# Shaping a nanobody against a DUF6756 protein

The starting design is a nanobody whose three binding loops, the CDRs, lie across the strands and a neighboring helix of a DUF6756 family protein from Pseudomonadota.

Target sequence: MEDLDGDDFKAELSIALNNCGLSDQQPGNRAELLEKIKSTFFDGNLRAWWTNFKVKPTILRYEDDSGYLHLAELAPSSARNVWFVVDEGSEEKFIFDAPIEAISEIIKECRFFEYYVVPKDFSWVLAENDHGDLLFVTGKTGAVPR

Starting nanobody: QLQLVETGGGLVKPGGSLRLSCVVSGFTINNNLMAWVRQAPGKELEWVSSIIPVAEKTYYEDSVKGRFTISTDNAKNTLYLQMSSLKPEDTAVYYCARTFQVTSPTGIDHWGQGTQVTVSS

Numbering runs sequentially along each chain, and residues belong to the nanobody unless assigned to the target. Every structure and binding effect here is predicted by computation, and none is measured.

Leu33, Ile52 and Val102 gather around target Leu60, while Phe100 and Val102 form backbone hydrogen bonds with target Arg61. In CDR2, Val54 meets target Phe136 and Ala55 meets target Leu74. Each mutant is built from the current lead, initially this design, and compared with it.

## 1. Positions 28, 31, 102 and 103

What does T28A/N31Y/V102A/T103S do? The calculation strongly disfavors it. In the current lead, Asn31 makes a backbone hydrogen bond to target Thr58, and Val102 rests against target Leu60 and Tyr62. Trimming the valine may cost packing, but the mutant cannot be placed reliably.

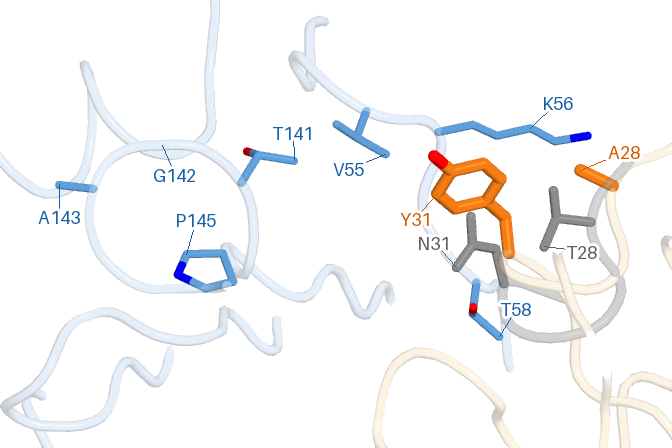
N31Y and T28A near target Thr58 and Gly142, with old side chains gray, new ones orange and target residues blue. Here and below, any dashes link polar atoms that lie close in one sampled model; the text counts only contacts that most of the models share.

## 2. Positions 55 and 103

How does A55W/T103G fare? It is predicted to be deleterious. Tryptophan may be too bulky where Ala55 meets target Leu74, or glycine may loosen CDR3. Without a dependable model of the complex, both remain guesses.

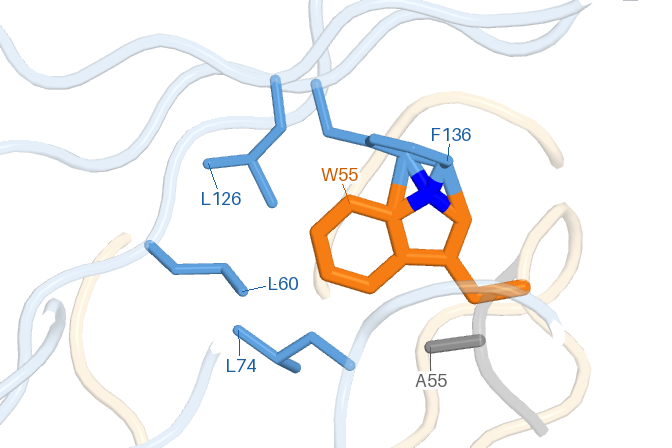
A55W beside target Leu74, Leu126 and Phe136.

## 3. Positions 55 and 101

What about A55Y/Q101H? This pair is predicted to destabilize the complex greatly. It replaces the alanine beside target Leu74 and the glutamine lying against target Arg61. Where the new rings settle is uncertain, and neither can be blamed alone.

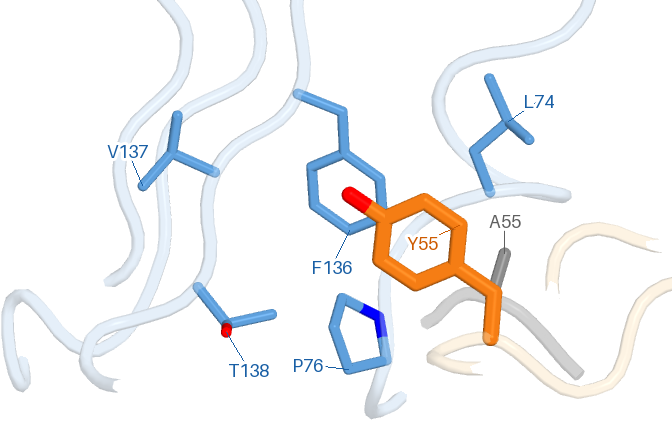
A55Y laid onto the earlier pose, near target Leu74, Pro76 and Phe136.

## 4. Positions 52, 55, 98 and 100

What follows from I52F/A55R/R98Y/F100I? It is heavily disfavored by the calculation, and no clear binding mode emerges. Replacing Arg98 removes a like charge near target Lys56, but any relief may be outweighed by putting arginine beside nonpolar target Leu74 or crowding target Leu60 with Phe52.

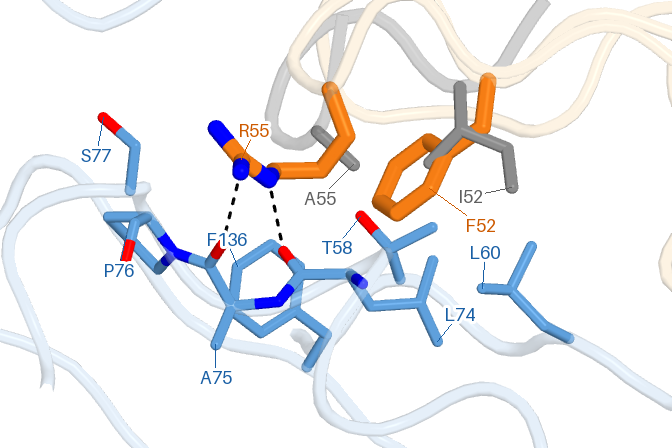
A55R and I52F near target Leu60, Leu74 and Phe136.

## 5. Positions 33, 52, 98 and 102

How does the complex respond to L33E/I52V/R98L/V102I? The set is predicted to be strongly deleterious. Leu33, Ile52 and Val102 all touch target Leu60 beforehand. The new arrangement is unresolved, though burying glutamate against leucine would plausibly be costly.

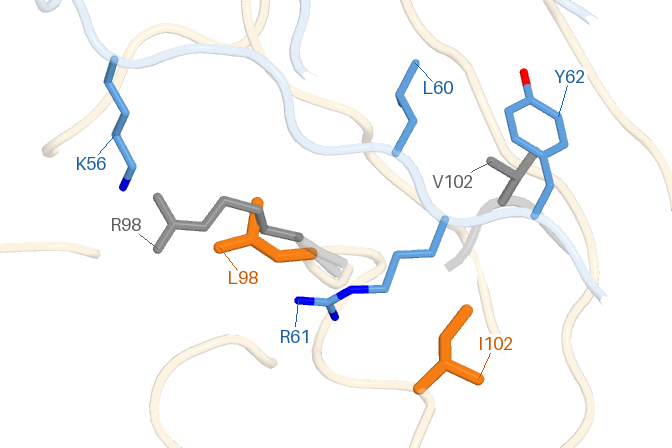
V102I and R98L laid onto the earlier pose, near target Lys56, Leu60 and Tyr62.

## 6. Positions 30 and 55

What happens with N30G/A55F? The calculation strongly favors it, and it becomes the current lead. Where alanine reaches only target Leu74, Phe55 also engages target Ala75, Pro76, Trp124, Phe136 and Thr138. The nanobody shifts, gaining a hydrogen bond from Lys57 to the backbone of target Ala75 and losing one from Tyr59 to target Tyr62.

Filling this largely nonpolar pocket probably explains the gain. Position 30 has no steady contact before or after, although glycine could contribute indirectly.

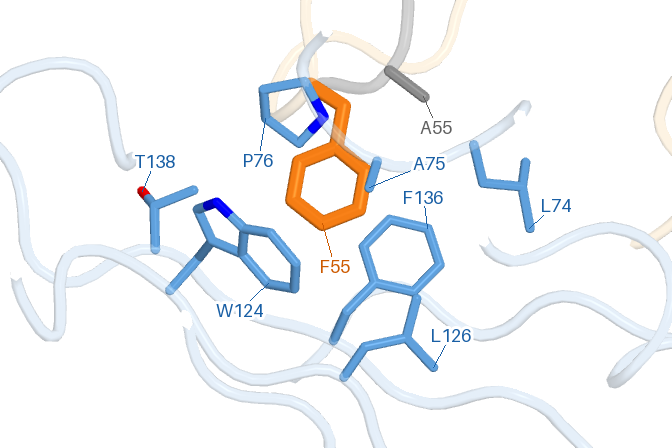
A55F among target Leu74, Pro76, Trp124 and Phe136.

## 7. Positions 33 and 100

Does L33M/F100I change anything? It is predicted to destabilize the complex severely. Yet Met33 still touches target Leu60, and Ile100 keeps the contacts with target Ile59 and Arg61. Tyr59 loses its packing against target Glu73, but the contacts hardly explain so large a drop.

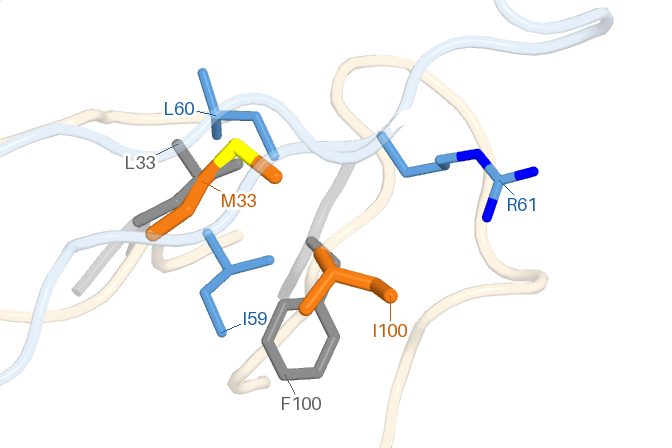
F100I and L33M beside target Ile59, Leu60 and Arg61.

## 8. Positions 30, 33, 54 and 100

Where does G30I/L33V/V54A/F100Y land? It is predicted to be beneficial and takes over as the current lead. Ile30 gives CDR1 a nonpolar contact with target Val144 that glycine lacks, and Gln101 again meets target Arg61. Val33, Ala54 and Tyr100 keep their predecessors' partners. Isoleucine is a plausible contributor, but its effect is not isolated.

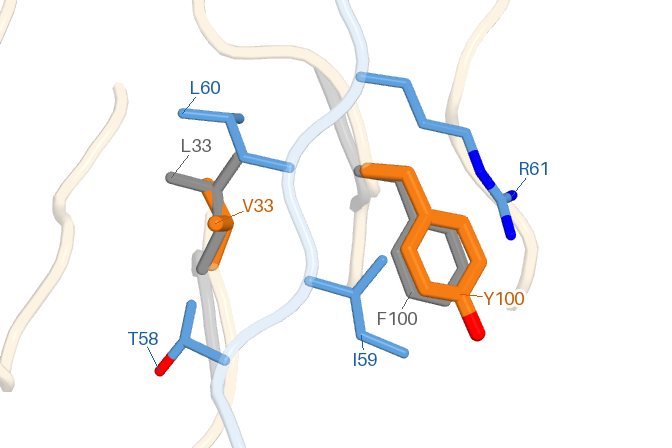
F100Y and L33V beside target Ile59, Leu60 and Arg61.

## 9. Positions 57 and 100

What is the effect of K57G/Y100H? The calculation sharply disfavors it and finds no trustworthy placement. Lys57 hydrogen-bonds to the target backbone at Glu73 and Ala75, which glycine has no side chain to reach. Histidine also offers target Ile59 a smaller, more polar ring.

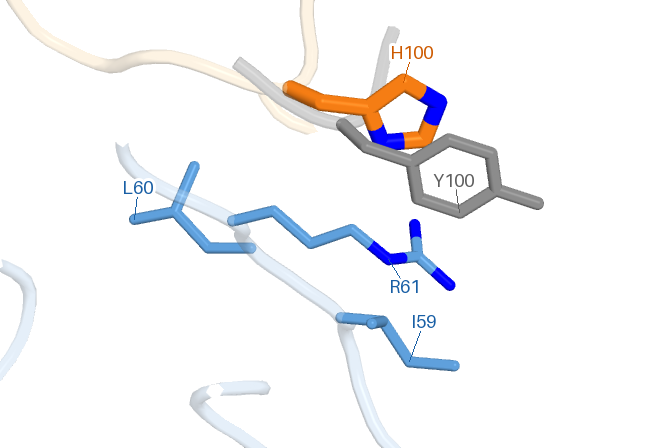
Y100H near target Ile59 and Arg61.

## 10. Positions 30, 54, 55 and 100

How does I30G/A54V/F55N/Y100F compare? It is predicted to be highly deleterious. Asn55 hydrogen-bonds to the backbone of target Leu74 but gives up target Ala75, Trp124 and Thr138, while Gly30 loses target Val144. The other edits restore residues of an earlier lead, so the lost Phe55 ring is the likeliest cause.

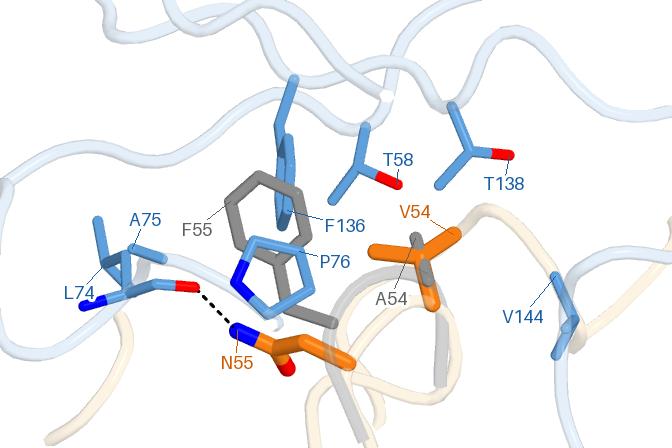
F55N and A54V near target Leu74, Pro76 and Phe136.

## 11. Positions 30, 31, 53 and 56

What comes of I30A/N31S/P53G/E56N? A large destabilization is predicted. Ala30 falls short of target Val144 and Gln101 leaves target Arg61, although Ser31 keeps the backbone bond to target Thr58. Positions 53 and 56 have no lasting contacts either way, so altered loop shape may matter, particularly without the rigid proline.

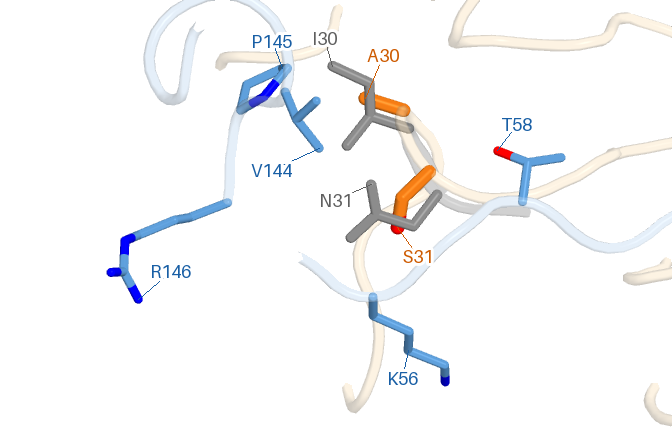
N31S and I30A near target Thr58 and Val144.

## 12. Positions 30, 54, 102 and 106

And I30L/A54F/V102A/T106Y? This mutant is disfavored by the calculation. The nanobody moves, with position 54 trading target Phe136 for target Ser123, Trp124 and Thr138. Ala102 bonds to the backbone of target Ile59 but no longer covers target Leu60. Hydrogen bonds to target Ala75 from Lys57 and to target Glu73 from Tyr59 disappear, suggesting that the new contacts cost more than they return.

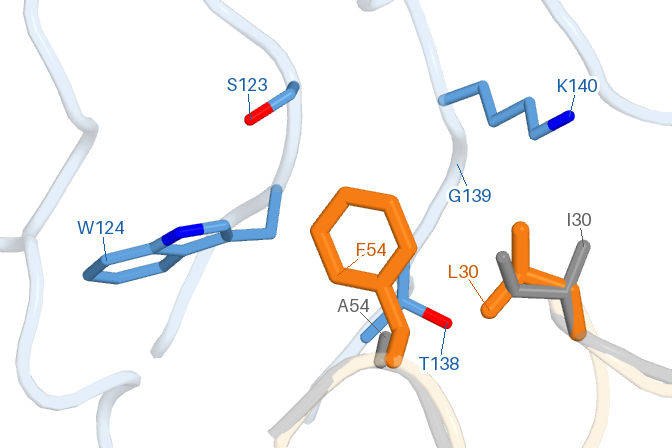
A54F and I30L near target Ser123, Trp124 and Thr138, with the old binder laid onto the new pose.

## 13. Positions 30, 54, 55 and 57

What does I30G/A54V/F55Y/K57R bring? It is predicted to destabilize the complex greatly, and its placement is uncertain. Tyrosine adds a hydroxyl to the ring nestled between target Leu74 and Phe136. That polar group may suit the pocket poorly, consistent with mutant 3, though both mutants carry other edits.

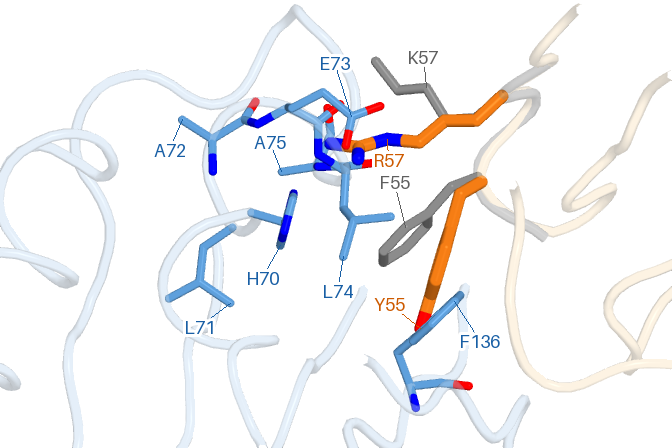
F55Y and K57R laid onto the earlier pose, near target Glu73, Leu74 and Phe136.

## 14. Positions 54 and 99

How does A54G/T99F turn out? The calculation strongly disfavors it, leaving no reliable structure to inspect. Glycine removes the methyl group touching target Phe136, while phenylalanine adds bulk where Thr99 only grazes target Ile59. Either could disturb its loop.

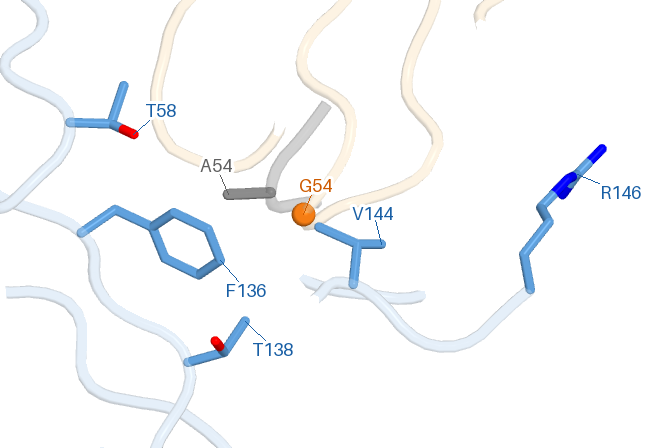
A54G near target Phe136 and Thr138.

## 15. Positions 55, 56, 57 and 100

What results from F55G/E56Y/K57R/Y100H? It is predicted to be severely deleterious. Glycine cannot fill the Phe55 pocket, and the residues bonding to target Ala75 and Arg61 change too. Lost packing is a reasonable suspect, but the new contacts cannot be assigned.

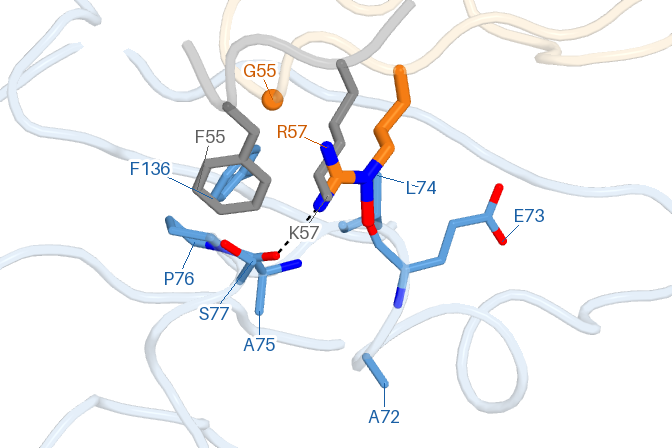
F55G and K57R near target Glu73, Leu74 and Pro76.

## 16. Positions 30 and 31

Which way does I30T/N31G go? It is predicted to destabilize the complex. Thr30 contacts target Gly142 in place of target Val144, and Gln101 parts from target Arg61. Gly31 retains the backbone bond to target Thr58, so the cost may lie in poorer nonpolar packing or a more flexible CDR1.

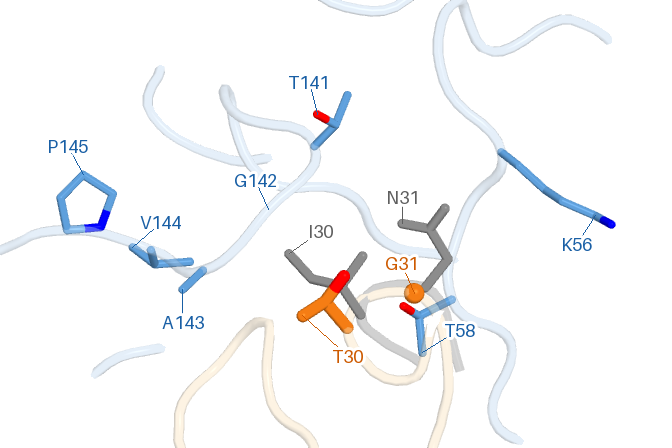
I30T and N31G near target Thr58, Gly142 and Val144.

## 17. Positions 56, 59, 100 and 101

What of E56M/Y59N/Y100F/Q101I? It is heavily disfavored by the calculation. The shorter Asn59 loses both the hydrogen bond and the packing with target Glu73. Phe100 lets go of target Ile59, and Ile101 only brushes target Arg61. The unedited Phe55 also loses target Ala75 and Trp124, suggesting that the disturbance spreads.

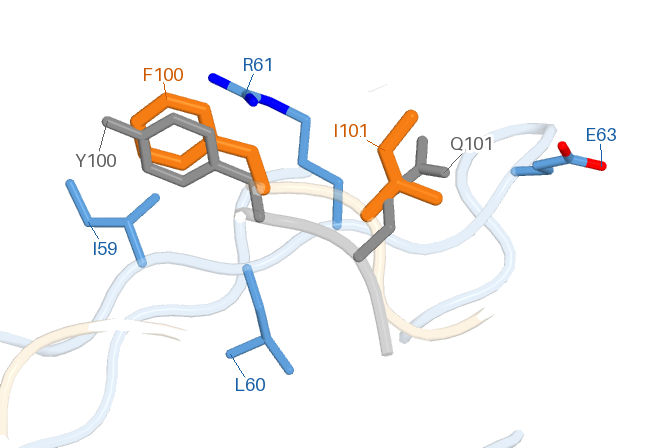
Y100F and Q101I near target Ile59, Arg61 and Glu63.

## What the target wants

The best design is mutant 8, which carries N30I/L33V/V54A/A55F/F100Y relative to the start. The calculation strongly favors it over the starting nanobody and models its interface with confidence.

Final nanobody: QLQLVETGGGLVKPGGSLRLSCVVSGFTIINNVMAWVRQAPGKELEWVSSIIPAFEKTYYEDSVKGRFTISTDNAKNTLYLQMSSLKPEDTAVYYCARTYQVTSPTGIDHWGQGTQVTVSS

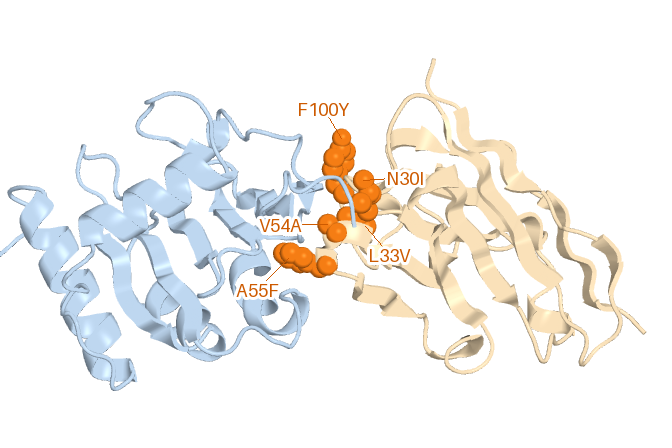
The final complex, with the target pale blue, the binder pale orange and side chains that differ from the start as orange spheres.

The predictions favor phenylalanine at 55, filling the pocket around target Leu74, Pro76, Trp124 and Phe136. Beside it they favor a small nonpolar residue at 54, with Lys57 and Tyr59 long enough to hydrogen-bond around target Glu73 and Ala75.

Along the target strand, they favor aliphatic side chains at 33, 52 and 102 around target Leu60, and tyrosine or phenylalanine at 100 against target Ile59 and Arg61. Backbone hydrogen bonds from positions 31 and 100 flank this patch, and Ile30 extends it to target Val144.

Because edits always come in groups, the warnings are inferences. The predictions argue against polar, tiny or oversized residues at 55, charge beside target Leu60, shortening Lys57 or Tyr59, and glycine within CDR2.